Side-chain changes in a minibinder against a DUF2508 family protein

An exposed phenylalanine at the end of a helix marks this site on the DUF2508 family protein of Ligilactobacillus saerimneri. The surrounding helical surface mixes nonpolar and charged side chains. All structures and binding effects described here are computed predictions, not measurements.

Target sequence: MTKAGEGTKKEPTAIGSNIKHLQEKYSTKIEDWELIAKAHKLAIDTFDEPRDEFEMKNNAVIVSRYKLALDKIVYYKRLLAEVTDE

Starting binder, 65 residues: MEELLKKLLKLVQRFRETHKSNTPILEKLIEILEKAIKNGKKYSPKEILKIINKVLDVVDKIVDD

The two are predicted to dock like this:
Amino acid sequence: MTKAGEGTKKEPTAIGSNIKHLQEKYSTKIEDWELIAKAHKLAIDTFDEPRDEFEMKNNAVIVSRYKLALDKIVYYKRLLAEVTDE
Amino acid sequence: MEELLKKLLKLVQRFRETHKSNTPILEKLIEILEKAIKNGKKYSPKEILKIINKVLDVVDKIVDD
Repeated sequence: MTKAGEGTKKEPTAIGSNIKHLQEKYSTKIEDWELIAKAHKLAIDTFDEPRDEFEMKNNAVIVSRYKLALDKIVYYKRLLAEVTDE
Repeated sequence: MEELLKKLLKLVQRFRETHKSNTPILEKLIEILEKAIKNGKKYSPKEILKIINKVLDVVDKIVDD
């Protein structure tokens, strides 16, 4: 009861159920993108010295996707905070 | 190299458990990774990079839906 007093920032109970659904969705997206970032970082750390133009281009793609994943994490953390009133 | 592949295998297995609607493609990735781990000395660095890139592409697409 404490967080919302049920009516301070809120909609009816049906809308409260939608908020919980969004919280779960955003938390899942954060976890997924964190795993993606971890996988890309691991690949970057494993292949940090490309040997030819193919490897250089492949490494650039992986680095770009790593940066995208970090941006996605920030984005979904912001969405989660907005829904949770953080 | 082998350690990277093993860690990616764990991540894909985790996605299989959390994204059950994508099980067929994720199981194919698991088979590819397991084969590469078992026969690691038979794969060139370029082939390993292709496998890693394919795995990352698929999981990115699943999450980005």

The binder meets the target with its first and third helices. Each variant is made from, and compared with, the best design so far, called the template. All changes are in the binder, and the partners they contact belong to the target.

Variant 1. P45R replaces a third-helix proline that has no lasting target contact. For predicted binding, the change is strongly beneficial, and it enters the template. Arg45 lies against target Phe47, Arg51 and Glu55 and forms a salt bridge with Glu55. Its reach and charge probably outweigh any repulsion from Arg51.

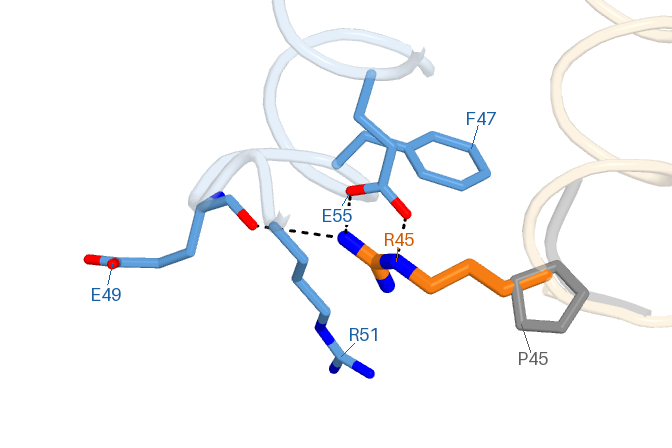
P45R beside target Phe47, Arg51 and Glu55, with the old side chain gray, the new one orange and target residues blue. Only one of the repeated predictions is pictured each time, with dashes for its possible hydrogen bonds; the description keeps to bonds found in a majority of the models.

Variant 2. V63A shortens a third-helix valine that touches target Asp32, Trp33 and Ile36. Introducing it leaves predicted affinity about the same, and the template stands. Ala63 retains the Trp33 contact and a backbone hydrogen bond to target Lys29, so the extra bulk appears dispensable.

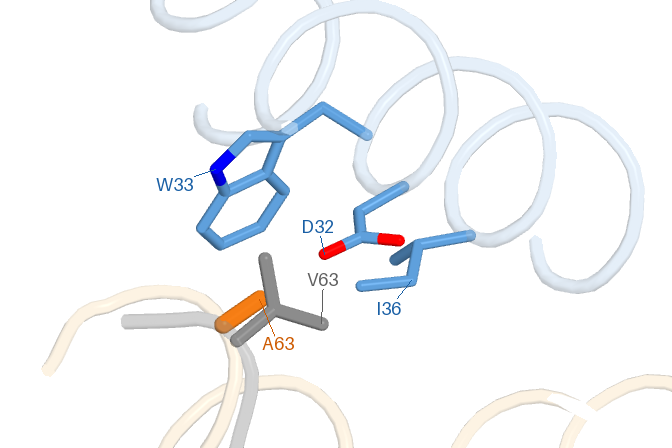
V63A with target Asp32, Trp33 and Ile36.

Variant 3. L49R/L56I alters two third-helix leucines: Leu49 contacts target Phe47, Glu55 and Asn58, and Leu56 contacts target Ala39, His40 and Ile62. The variant is predicted to underperform the template by far and is dropped. Arg49 forms salt bridges with target Asp48 and Glu55, but Ile56 loses Ile62, and first-helix contacts shift. Isoleucine branches close to the backbone and may fit poorly here, though neither change is isolated.

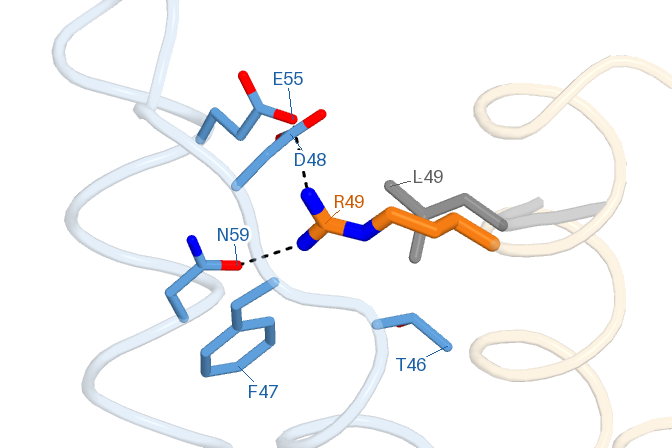
L49R with target Phe47, Asp48, Glu55 and Asn59, the old binder overlaid on the new pose.

Variant 4. L49A/L56R changes the same leucines, which rest near target Phe47 and His40, respectively. The computed result is a large regression, so the template stays. The binder adopts a different pose, with Ala49 out of contact and Arg56 against the leucine's former partners. Lost packing at 49, a charge in the largely nonpolar patch at 56, or both may be responsible.

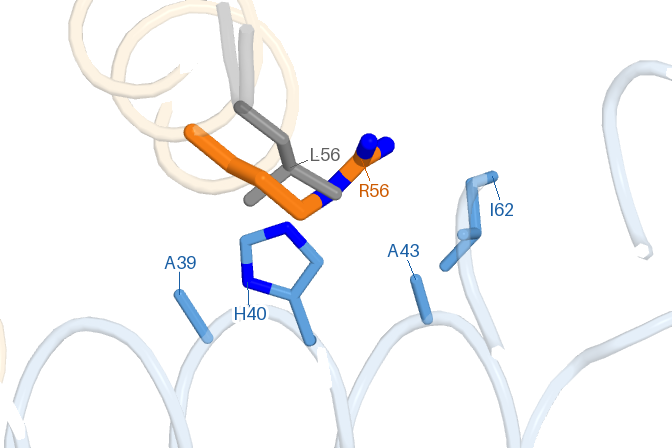
L56R with target Ala39, His40, Ala43 and Ile62.

Variant 5. K28E/K50S replaces Lys28, which sits in the second helix without target contact, and Lys50, which leans on target Phe54. For predicted binding, the pair is neutral and is not kept. Glu28 also makes no contact, and Ser50 only grazes Phe54, suggesting that this peripheral contact matters little.

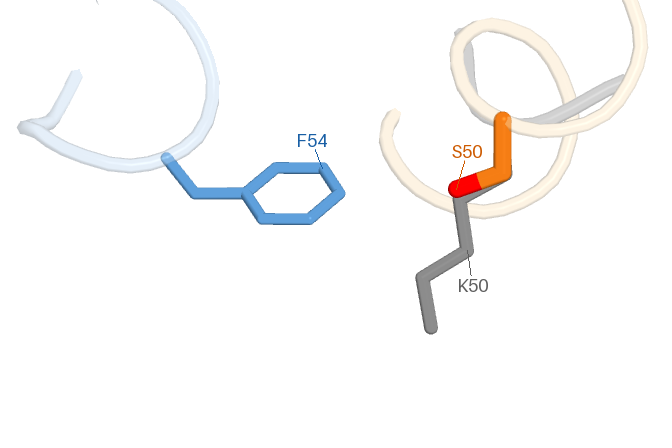
K50S beside target Phe54.

Variant 6. L49R/L56I/D64N repeats the changes of variant 3 and neutralizes Asp64, which touches target Trp33 and pairs with Lys72. Introducing them sharply lowers predicted affinity, and none is kept. Asn64 loses the salt bridge, Ile56 again misses target Ile62, and Arg49 leaves target Phe47. The pair shared with variant 3 is probably enough to explain the decline.

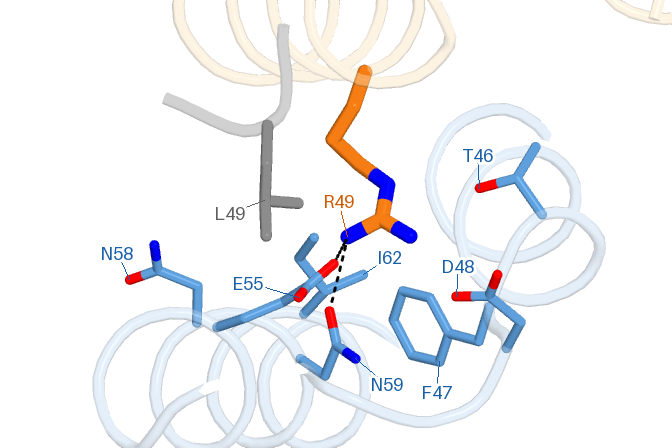
L49R with target Phe47, Asp48, Glu55 and Asn59.

Variant 7. R45L/D57N replaces two charged third-helix residues: Arg45, paired with target Glu55, and Asp57, paired with target Arg65. The variant is predicted to fall far below the template and is discarded. Both salt bridges disappear, as do hydrogen bonds from binder Asn53 to target Asn58 and Arg65. Losing Arg45 likely contributes, given variant 1.

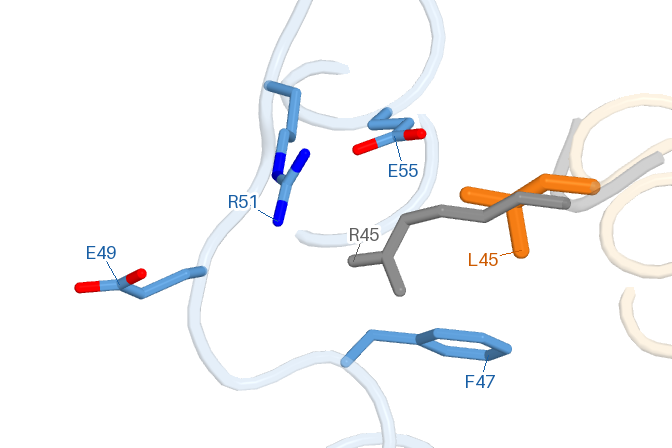
R45L with target Phe47, Arg51 and Glu55.

Variant 8. K6R/D60E/V63A changes the noncontacting Lys6 in the first helix, Asp60 beside target Trp33, and Val63 against target Asp32, Trp33 and Ile36. The computed result is an improvement, and all three enter the template. Glu60 touches Trp33 and Ile36, hydrogen-bonds to target His40 and pairs with target Arg65. Its extra methylene is the likeliest source of the gain, since Arg6 makes no contact and V63A alone is neutral.

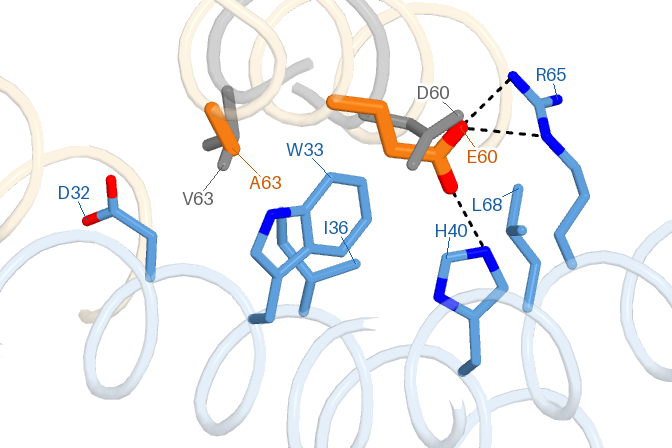
D60E and V63A with target Trp33, Ile36, His40 and Arg65.

Variant 9. L49R/I52H changes Leu49, now against target Phe47, Phe54 and Glu55, and Ile52, one turn along, which touches only Phe47. For predicted binding, the pair is beneficial and is carried forward. Arg49 pairs with Glu55 and hydrogen-bonds to target Asn58 and Asn59. His52 nestles among target Ala39, His40, Ala43 and Ile62 and hydrogen-bonds to His40, its flat, polar ring apparently suiting this mixed surface. Because Arg49 is tolerated here, suspicion in variants 3 and 6 shifts toward L56I.

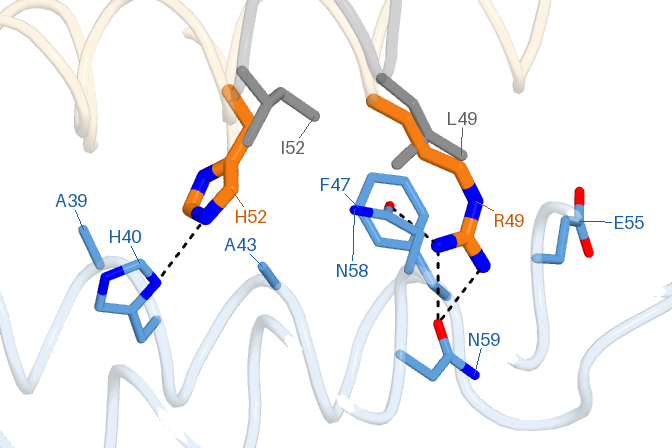
L49R and I52H with target His40, Ala43, Phe47, Glu55 and Asn59.

Variant 10. R14E/H19F/L56R alters first-helix Arg14, paired with target Glu31; loop residue His19, hydrogen-bonded to target Asp32; and Leu56, now against target Ile36 and His40. Introducing them greatly reduces predicted affinity, and the template stands. The complex cannot be modelled reliably, so the new contacts are unknown. Repulsion from Glu31, a lost hydrogen bond and a bulky charge at 56 are all plausible causes.

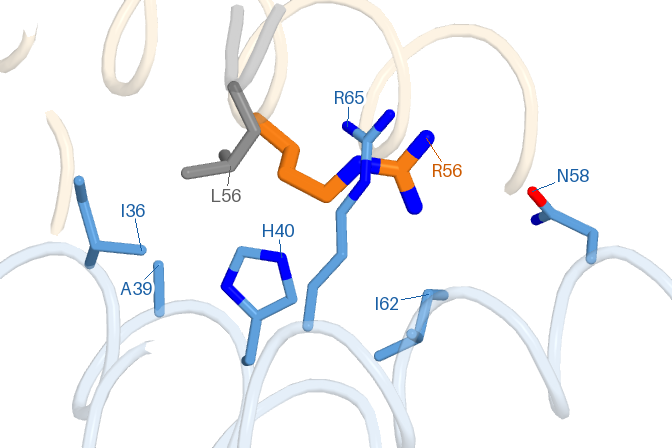
L56R with target Ile36, His40, Ile62 and Arg65.

Variant 11. L11F/D57N/A63P changes first-helix Leu11 on target Leu35, Asp57 opposite target Arg65, and Ala63 against target Asp32 and Trp33. The variant is predicted to trail the template by a wide margin and is dropped. No dependable binding arrangement emerges. Proline may distort the helix end that bonds to target Lys29, but added bulk at 11 or lost charge at 57 could also matter.

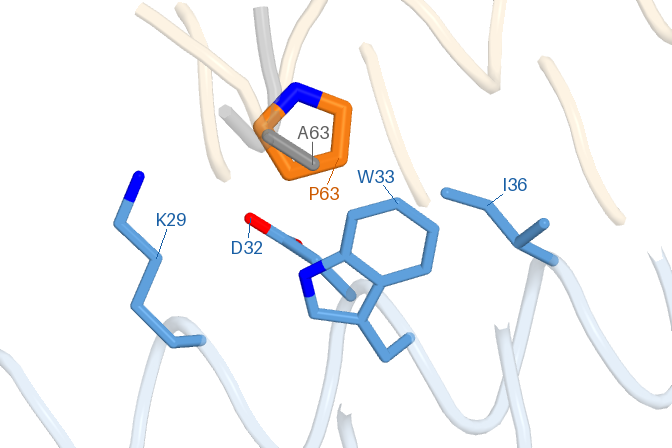
A63P with target Lys29, Asp32 and Trp33.

Variant 12. L4F/R49Y places aromatic rings at first-helix Leu4, which touches target Leu42, Ala43 and Phe47, and at Arg49, which pairs with target Glu55. The computed result is essentially no change, so the template stays. Phe4 adds target Thr46, while Tyr49 spreads onto target Phe54 and Ile62 and keeps the hydrogen bond to Asn59. Broader packing may offset the lost salt bridge.

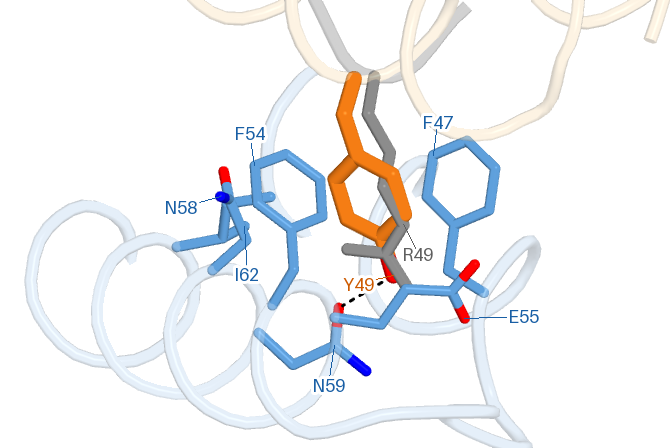
R49Y with target Phe47, Phe54, Glu55, Asn59 and Ile62.

Variant 13. D64N alone removes the charge from the aspartate that touches target Trp33 and pairs with Lys72. For predicted binding, it is neutral and is not adopted. Asn64 keeps the Trp33 contact without the salt bridge, which, at the edge of the site, seems to contribute little.

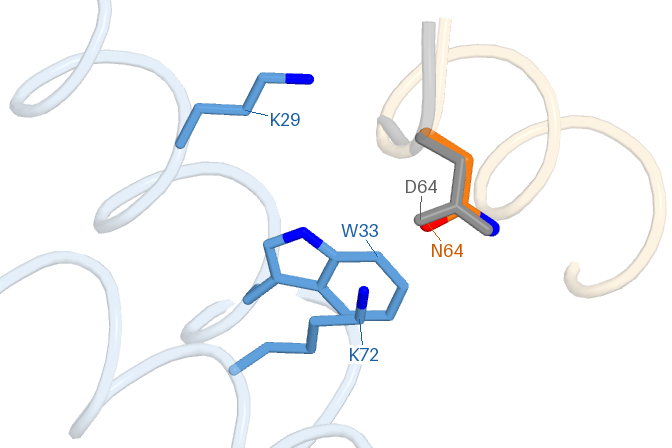
D64N with target Trp33 and Lys72.

Variant 14. R49I replaces the arginine that bonds to target Glu55, Asn58 and Asn59. Introducing it leaves predicted affinity roughly unchanged, and Arg49 stays. Ile49 makes no polar bonds but covers target Phe47, Phe54, Glu55 and Asn58. Packing thus appears sufficient here, which points to His52 as the main contributor in variant 9.

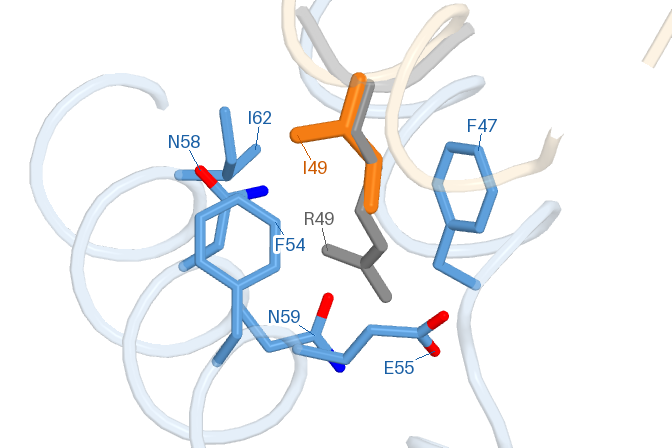
R49I with target Phe47, Phe54, Glu55 and Asn58.

Variant 15. L8M/R45S/A63V changes first-helix Leu8, which skims target Ala39; Arg45, which pairs with target Glu55 and now bonds to the backbone of target Phe47 and Glu49; and Ala63, beside target Trp33. The variant is predicted to underperform the template and is set aside. Met8 makes no lasting contact, and Val63 keeps the alanine's partners. Ser45 is too short to maintain the arginine's bonds, the likeliest cause.

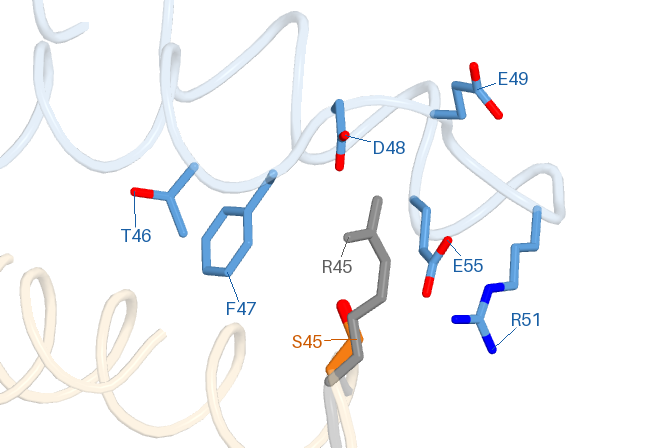
R45S with target Phe47, Glu49, Arg51 and Glu55.

Variant 16. K7Y replaces a first-helix lysine lying against target Ala39 and Leu42. The computed result is level with the template, which is retained. Tyr7 keeps both contacts, adds target Lys38 and hydrogen-bonds to the backbone of target Leu35. The contacts do not explain why this brings no gain.

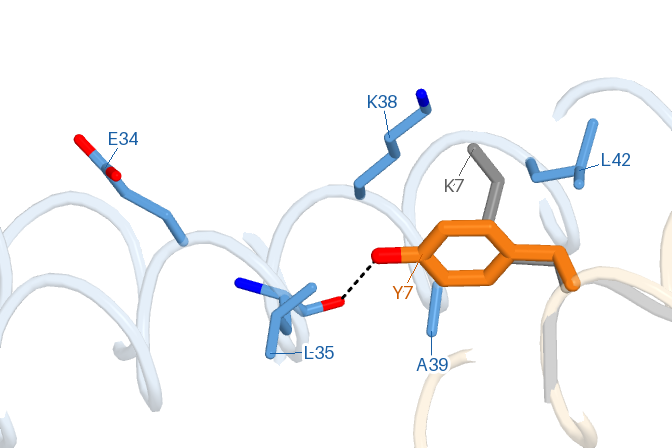
K7Y with target Leu35, Lys38, Ala39 and Leu42.

Variant 17. F15D/R45N/N53D changes first-helix Phe15 on target Asp32 and Ile36, Arg45 at target Phe47 and Glu55, and Asn53, hydrogen-bonded to target Asn58. For predicted binding, the set is strongly detrimental and is dropped. The binder shifts: Asp15 loses contact, Asn45 touches only target Thr46, and Asp53 merely brushes Asn58. Placing an acid near Asp32 probably compounds the loss of Arg45.

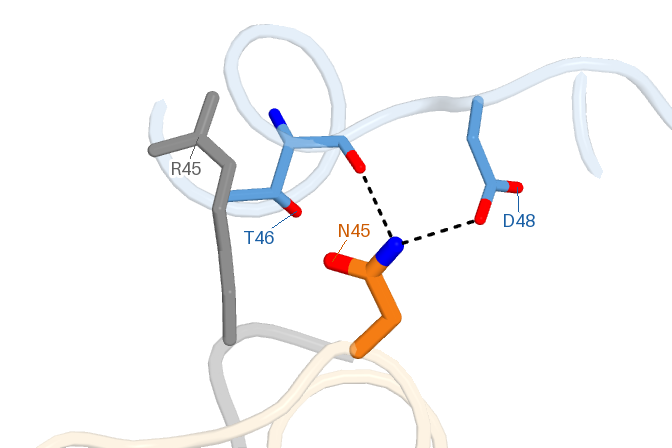
R45N with target Thr46 and Asp48, the old binder overlaid on the new pose.

The best design overall is variant 9, which carries K6R/P45R/L49R/I52H/D60E/V63A. Its interface is modelled with confidence, and it is predicted to bind far better than the starting design.

Final binder: MEELLRKLLKLVQRFRETHKSNTPILEKLIEILEKAIKNGKKYSRKEIRKIHNKVLDVVEKIADD

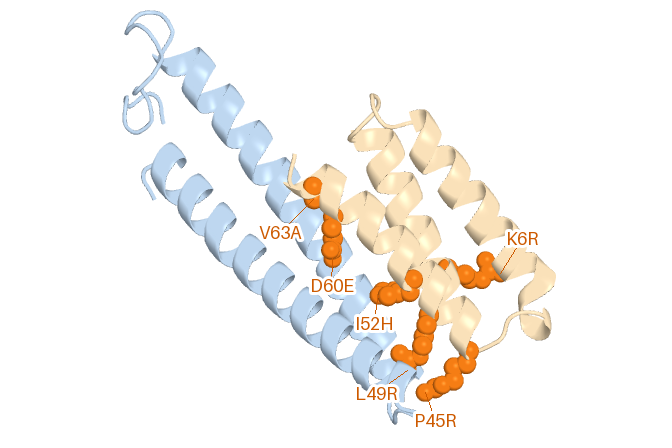
The final complex, with the target pale blue, the binder pale orange and side chains that differ from the start as orange spheres.

The predictions favor a third helix whose side chains are long enough to reach the target's polar groups. Arginine at binder position 45, spanning target Phe47 and Glu55, has the clearest support. Histidine at 52 and glutamate at 60, both bonding to target His40, are favored too, although neither is tested alone. Position 49 accepts arginine, tyrosine or isoleucine, and 63 accepts alanine or valine. Binder Leu4, Leu11 and Phe15 cover the target's nonpolar stripe from Leu35 to Phe47, with Arg14 and His19 meeting its acidic edge. Changes tried at 7, 50 and 64 make little predicted difference.

The predictions argue for keeping Leu56 and Asp57, and against shorter, uncharged residues at 45, acids at 14 or 15, and proline at 63, though all these cautions rest on combined changes. Additional contacts do not by themselves ensure better predicted binding.